# Varying a minibinder against the transcriptional repressor YtrA

The target was the bacterial HTH-type transcriptional repressor YtrA: MPPLQCHLDRHSGVPVYRQIVDQVRFQVAAGTLAVGAELPSTRQIAADHGVNPMTVSKAYSELERLGVIERRPGKPSVVAARTPDAREADERQELERALEPAASAIRQLGVDLEVAIDVLRQLLKDS

The starting design was a minibinder of 65 residues: PPLTAEERYDFVEEEYLRKAAPIADREYERALARDPGVDEDDFSDRMYAEMRERIERLAREALAQ

All structures and binding effects described here were computed, and none was measured.

The site on the target centered on Asn52, Pro53 and Met54, a partly nonpolar patch. Around it lay the hydroxyl groups of Ser41 and Thr42, a loop from Pro73 to Pro76, and the positive charges of Arg10, Arg43 and Lys58. The binder covered this surface with two helices. Helix 1 reached the target's Thr42, Arg43 and Pro73, helix 2 reached Arg10, Val16 and Asn52, and both touched Met54.

## Variant 1: R18S and D45Y

Binder Arg18 in helix 1 only grazed target Ser57 and Arg71. Binder Asp45 in helix 2 formed a salt bridge with target Arg10 and a hydrogen bond with Asn52.

Together, the changes were predicted to destabilize the complex greatly, and the starting design was kept. The variant could not be placed reliably on the target. Exchanging a carboxylate for a bulky neutral ring beside Arg10 was a plausible cause, but the effects of the two changes could not be separated.

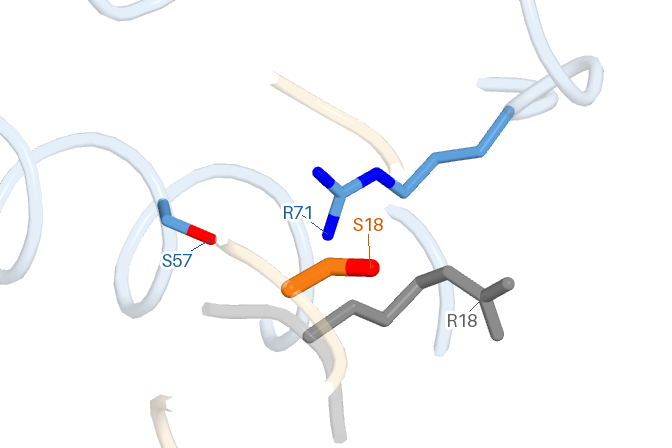
R18S beside target Ser57 and Arg71, with the old side chain in gray, the new one in orange and target residues in blue. In every panel, a dashed line is a polar contact in that particular model; only those that persist from model to model count as bonds in the text.

## Variant 2: Y9Q

Tyr9, in the binder's helix 1, rested against target Arg43. Its replacement by glutamine was predicted to be helpful, and Y9Q was carried forward.

Gln9 made no lasting contact with the target. Elsewhere, binder Leu3 met target Pro76 and binder Asp10 gained a hydrogen bond to target Ser41, while some packing against Pro73, Pro53 and Ser57 was lost. Removing the ring may have let helix 1 settle differently.

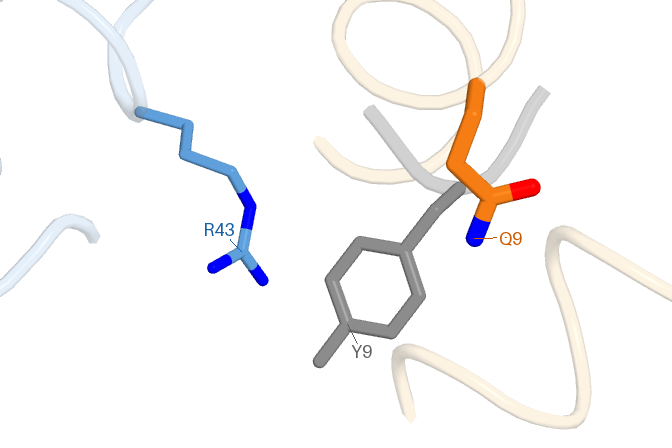
Y9Q beside target Arg43.

## Variant 3: D41E and Y48M

Both changes fell in helix 2. Binder Asp41 touched target Val16 and hydrogen-bonded to its backbone. Binder Tyr48 covered target Asn52, Pro53 and Met54 and hydrogen-bonded to Arg43.

The pair was computed to be unfavorable relative to the best design so far and was dropped. The longer Glu41 only brushed target Arg10 and Val16, and the salt bridge from binder Asp42 to Arg10 disappeared. Met48 still covered the central patch but lacked the hydrogen bond. Either change could have been responsible.

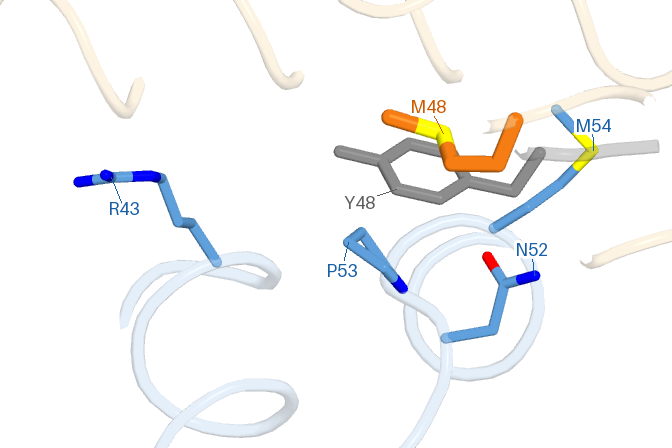
Y48M with target Arg43, Asn52, Pro53 and Met54.

## Variant 4: E14D and S44F

Binder Glu14 in helix 1 touched target Thr42 and formed a salt bridge with Arg71. Binder Ser44 in helix 2 hydrogen-bonded to target Asn52 and Thr55.

This combination was predicted to stabilize the complex, and both changes joined Y9Q. The shorter Asp14 gave up the salt bridge but fitted against target Ser41 and Thr42, with hydrogen bonds to both the backbone and the side chain of Thr42. Phe44 traded serine's hydrogen bonds for packing against target Met54 and Lys58. The gain may have come from better polar geometry, more buried nonpolar surface, or both.

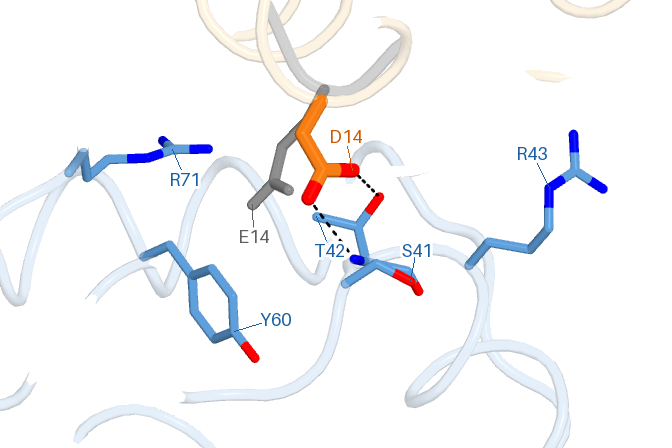
E14D with target Ser41, Thr42, Arg43, Tyr60 and Arg71.

## Variant 5: D45H

Histidine replaced binder Asp45, the partner of target Arg10 and Asn52. The change was predicted to be very harmful and was discarded.

No dependable binding arrangement emerged. Histidine, like the tyrosine tried earlier, is larger than aspartate and lacks its negative charge. This single change suggested that a compact carboxylate beside Arg10 was important.

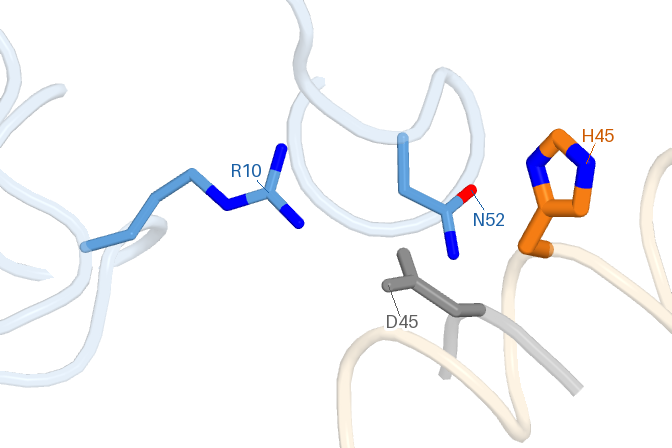
D45H with target Arg10 and Asn52.

## Variant 6: D10G

Binder Asp10 in helix 1 made a hydrogen bond to target Ser41 and a salt bridge to Arg43. Removing its side chain was predicted to be harmless but brought no clear gain, so aspartate stayed.

Gly10 hardly reached either partner, and binder Leu3 left target Pro76, while binder Glu40 gained contact with target Pro15. The lost polar bonds may have been worth little, as often happens where water competes for the same groups.

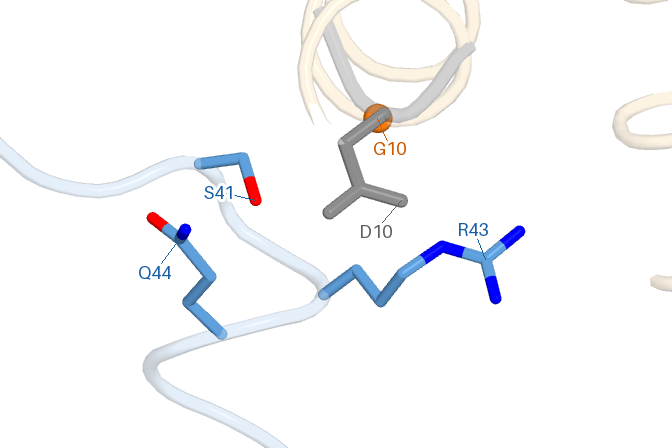
D10G with target Ser41, Arg43 and Gln44.

## Variant 7: F11A

The ring of binder Phe11 in helix 1 lay against target Pro40, Ser41, Gly74, Lys75 and Pro76. Cutting it back to alanine was computed to be strongly unfavorable, and Phe11 was retained.

Ala11 reached only Gly74 and Lys75, and binder Asp14 lost its contact with Ser41. The ring apparently bridged two target loops across a space too wide for a methyl group.

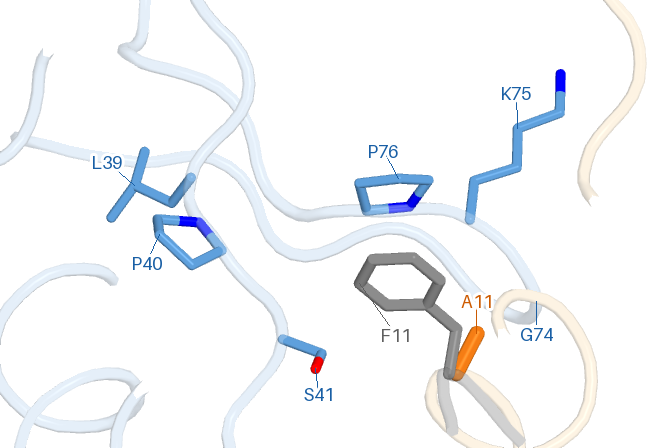
F11A among target Leu39, Pro40, Ser41, Gly74, Lys75 and Pro76.

## Variant 8: R18Q

In the best design so far, binder Arg18 formed a salt bridge with target Glu64 and a backbone hydrogen bond to Ser57. It also lay against target Arg71, despite their like charges.

Glutamine was predicted to destabilize the complex severely and was not adopted. Gln18 preserved the Ser57 and Arg71 contacts but lost the salt bridge. Attraction to Glu64 probably outweighed any repulsion from Arg71.

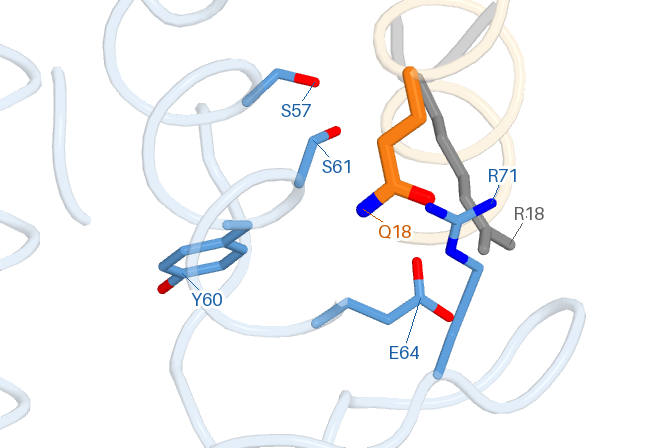
R18Q with target Ser57, Tyr60, Ser61, Glu64 and Arg71.

## Variant 9: L17S and A24V

In helix 1, binder Leu17 sat against target Pro53 and Met54 and made a backbone hydrogen bond to Ser57. Binder Ala24 scarcely reached Met54.

The two changes together were predicted to be harmful, and neither was kept. Val24 made fuller contact with Met54, but Ser17 only skimmed Met54 and Ser57. The added packing probably failed to make up for the missing leucine, although neither change was tested alone.

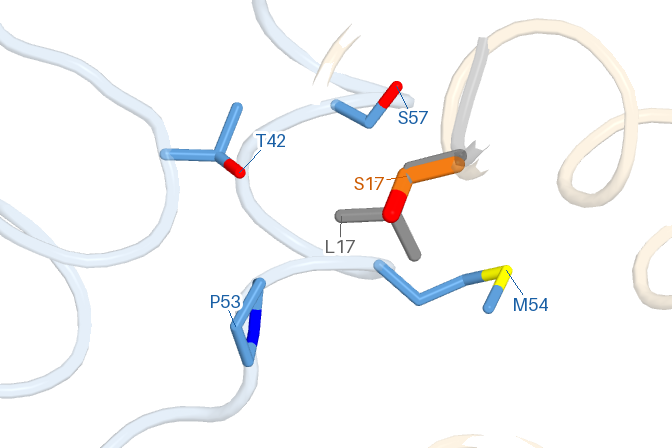
L17S with target Thr42, Pro53, Met54 and Ser57.

## Variant 10: D14T

Binder Asp14 touched target Ser41 and hydrogen-bonded to the backbone and side chain of Thr42. Threonine in its place was computed to be highly unfavorable, so Asp14 remained.

The variant had no well-defined position on the target. Both glutamate and aspartate had supported a modelled complex, which suggested that a neutral, branched side chain was a poor substitute for a carboxylate here.

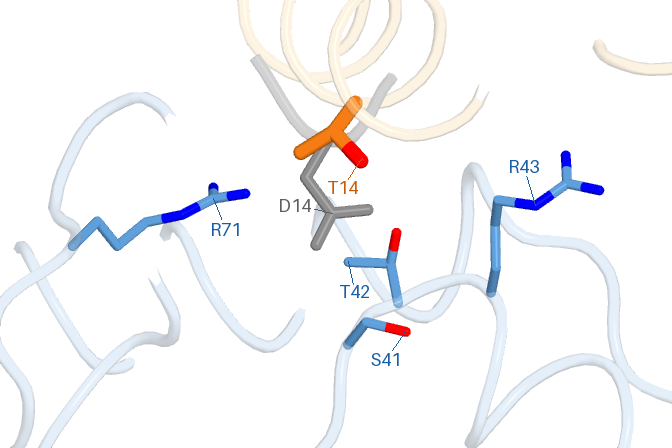
D14T with target Ser41, Thr42, Arg43 and Arg71.

## Variant 11: F11N and R18M

Binder Phe11 spanned the target loops carrying Pro40 and Pro76, and binder Arg18 paired with target Glu64. Replacing both was predicted to be very harmful, and the variant was set aside.

Its placement was too uncertain for contacts to be assigned. The result was consistent with the earlier single changes, since asparagine lacks the aromatic ring and methionine lacks the positive charge.

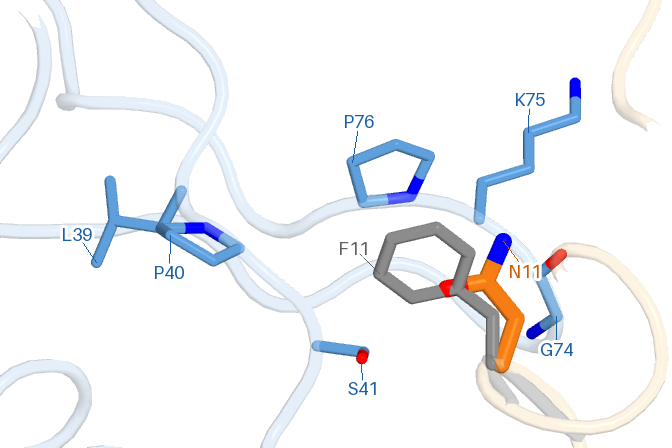
F11N, with the variant laid onto the earlier design's pose, among target Leu39 to Ser41 and Gly74 to Pro76.

## Variant 12: L3A

Leu3, in the loop before the binder's first helix, leaned on target Pro76. Shortening it to alanine was predicted to destabilize the complex, and leucine was kept.

Ala3 had no persistent target contact, and binder Phe11 lost its contact with target Pro40. Although peripheral, the leucine may have helped to seat that ring.

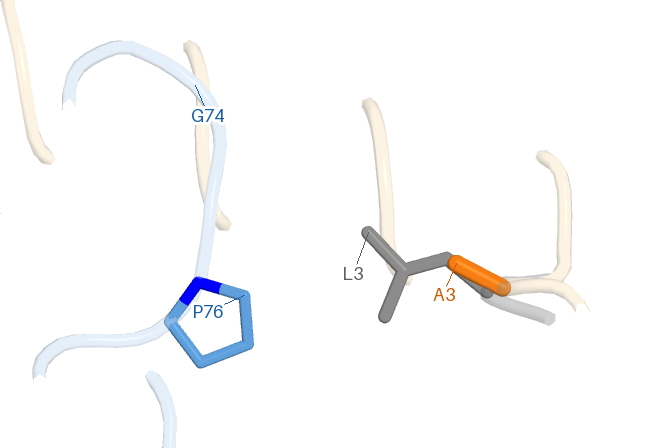
L3A beside target Gly74 and Pro76.

## Variant 13: Y48Q

Binder Tyr48 lay across target Asn52, Pro53 and Met54. The change to glutamine was computed to be strongly unfavorable and went no further.

Gln48 touched only Asn52, and binder Leu17 lost contact with Pro53. The central patch seemed to need a broad nonpolar surface, which a polar amide could not supply.

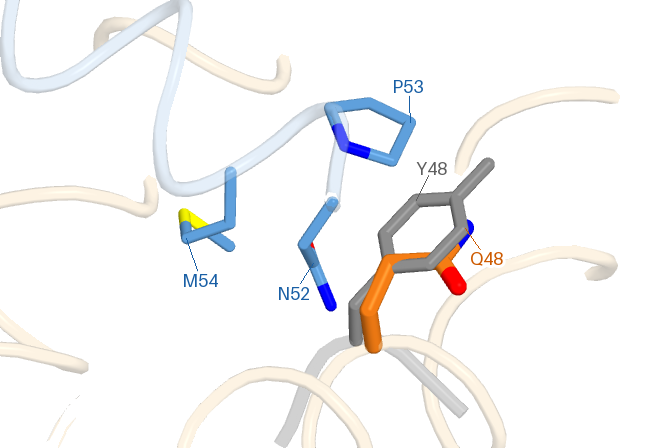
Y48Q with target Asn52, Pro53 and Met54.

## Variant 14: E15R

Binder Glu15 in helix 1 lay against target Pro73 and Gly74 and hydrogen-bonded to the Gly74 backbone. Reversing its charge was predicted to be harmful, leaving the best design so far unchanged.

Arg15 made only glancing contact with Pro73, and binder Asp10 lost its hydrogen bond to target Ser41. A carboxylate can accept a hydrogen bond from a backbone amide, whereas arginine's side chain cannot, which likely contributed.

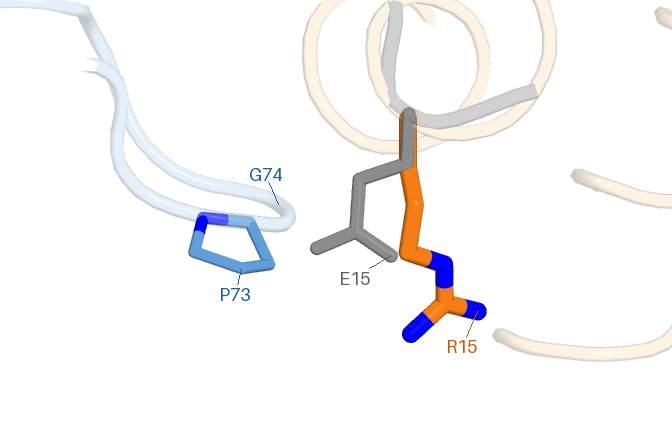
E15R beside target Pro73 and Gly74.

## Variant 15: E13F

Binder Glu13 in helix 1 formed a salt bridge with target Arg43. Phenylalanine at this position was predicted to stabilize the complex, and E13F was carried forward with Y9Q, E14D and S44F.

Phe13 lay against Arg43, whose flat guanidinium group and aliphatic stem can both suit an aromatic ring. Binder Leu17 gained contacts with target Thr42 and Ser57, and binder Ala24 with target Met54. Binder Asp10 lost its packing against Arg43 but kept its salt bridge, so the charge of Glu13 may have been dispensable.

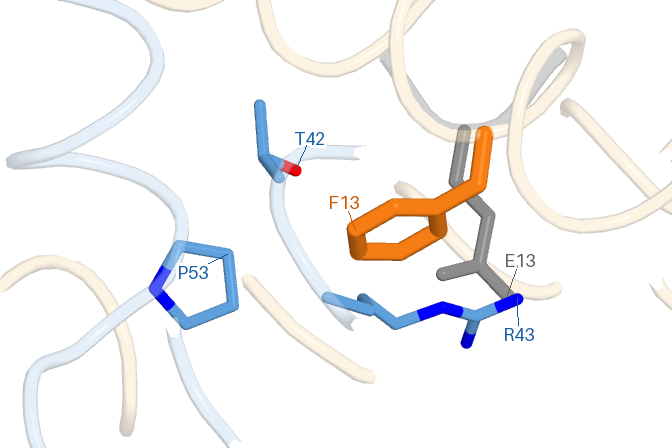
E13F with target Thr42, Arg43 and Pro53.

## Variant 16: R18Q in the presence of Phe13

Binder Arg18 still paired with target Glu64 and lay against Arg71. In this background, glutamine was again computed to be highly unfavorable, and arginine stayed.

Gln18 now touched target Arg10, on another side of the site, which suggested that the binder had shifted substantially. Binder Glu40 lost contact with target Pro15, and binder Glu56 lost a salt bridge to target Arg43. The pairing with Glu64 may have helped to orient the whole binder.

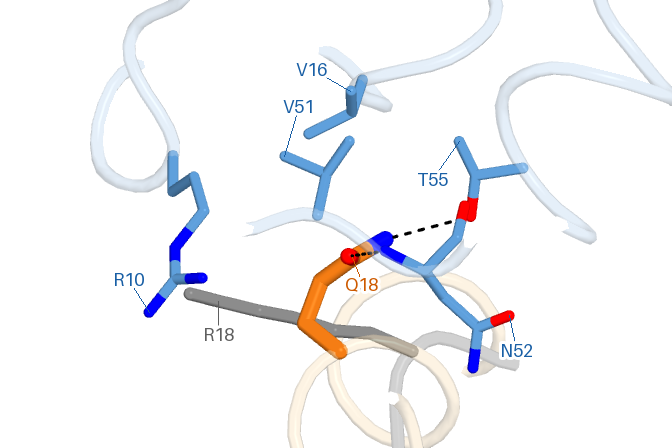
R18Q, with the old binder laid onto the new pose, near target Arg10, Val16, Val51, Asn52 and Thr55.

## Variant 17: D14P and E40D

Binder Asp14 hydrogen-bonded to target Thr42. Binder Glu40 in helix 2 touched target Pro15 and Tyr17 and formed a salt bridge with Lys58.

The pair was predicted to destabilize the complex greatly and was rejected. No reliable bound structure was obtained. Proline removes the carboxylate and tends to disrupt a helix, making D14P a likely cause, but the shorter reach of Asp40 could also have mattered.

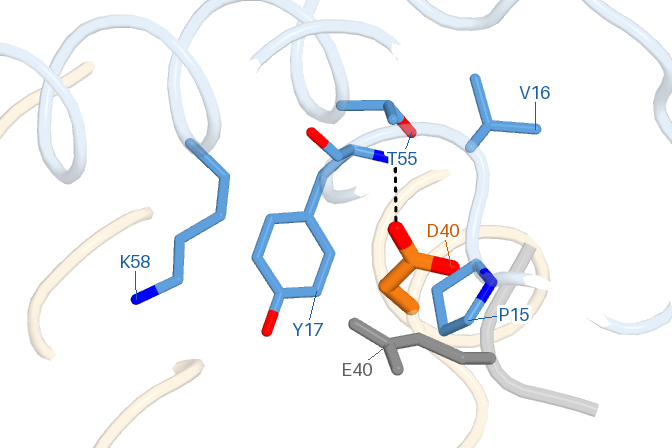
E40D with target Pro15, Val16, Tyr17, Thr55 and Lys58.

## The final design and what the target wants

The best design overall was variant 15, carrying Y9Q, E13F, E14D and S44F: PPLTAEERQDFVFDEYLRKAAPIADREYERALARDPGVDEDDFFDRMYAEMRERIERLAREALAQ

Its complex was computed to be far more favorable than that of the starting design, and its interface was predicted with confidence.

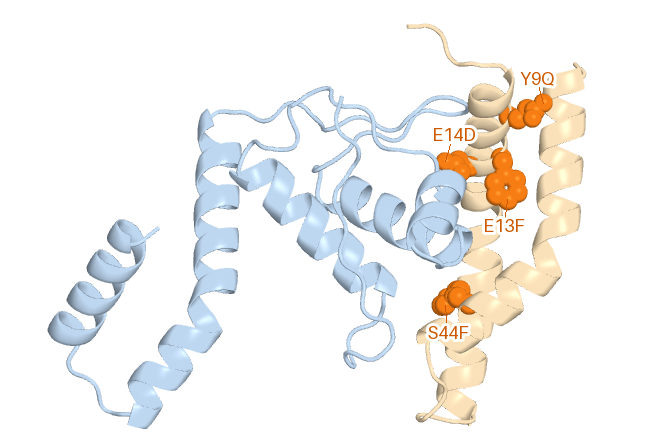
The final complex, with the target in pale blue, the binder in pale orange and side chains that differ from the start as orange spheres.

The predictions favored large nonpolar or aromatic side chains in two regions. Binder Leu17, Phe44 and Tyr48 surrounded target Met54, while binder Phe11, supported by Leu3, bridged the target loops carrying Pro40 and Pro76. Near target Arg43, the preference was for phenylalanine over glutamate at binder position 13, but for glutamine over tyrosine at position 9.

Around this packing, the predictions favored specific charged partners: binder Asp45 for target Arg10 and Asn52, binder Asp14 for target Thr42, binder Glu15 for the backbone of target Gly74, and binder Arg18 for target Glu64. Salt bridges differed in value, since binder Asp10 could be removed at little predicted cost.

The changes to avoid, by these predictions, were shrinking binder Leu3 or Phe11, replacing the ring of Tyr48 with a polar amide, and removing or reversing the charge at positions 14, 15, 18 or 45. Support for keeping binder Leu17, Glu40 and Asp41 was weaker, because each was changed only alongside another residue.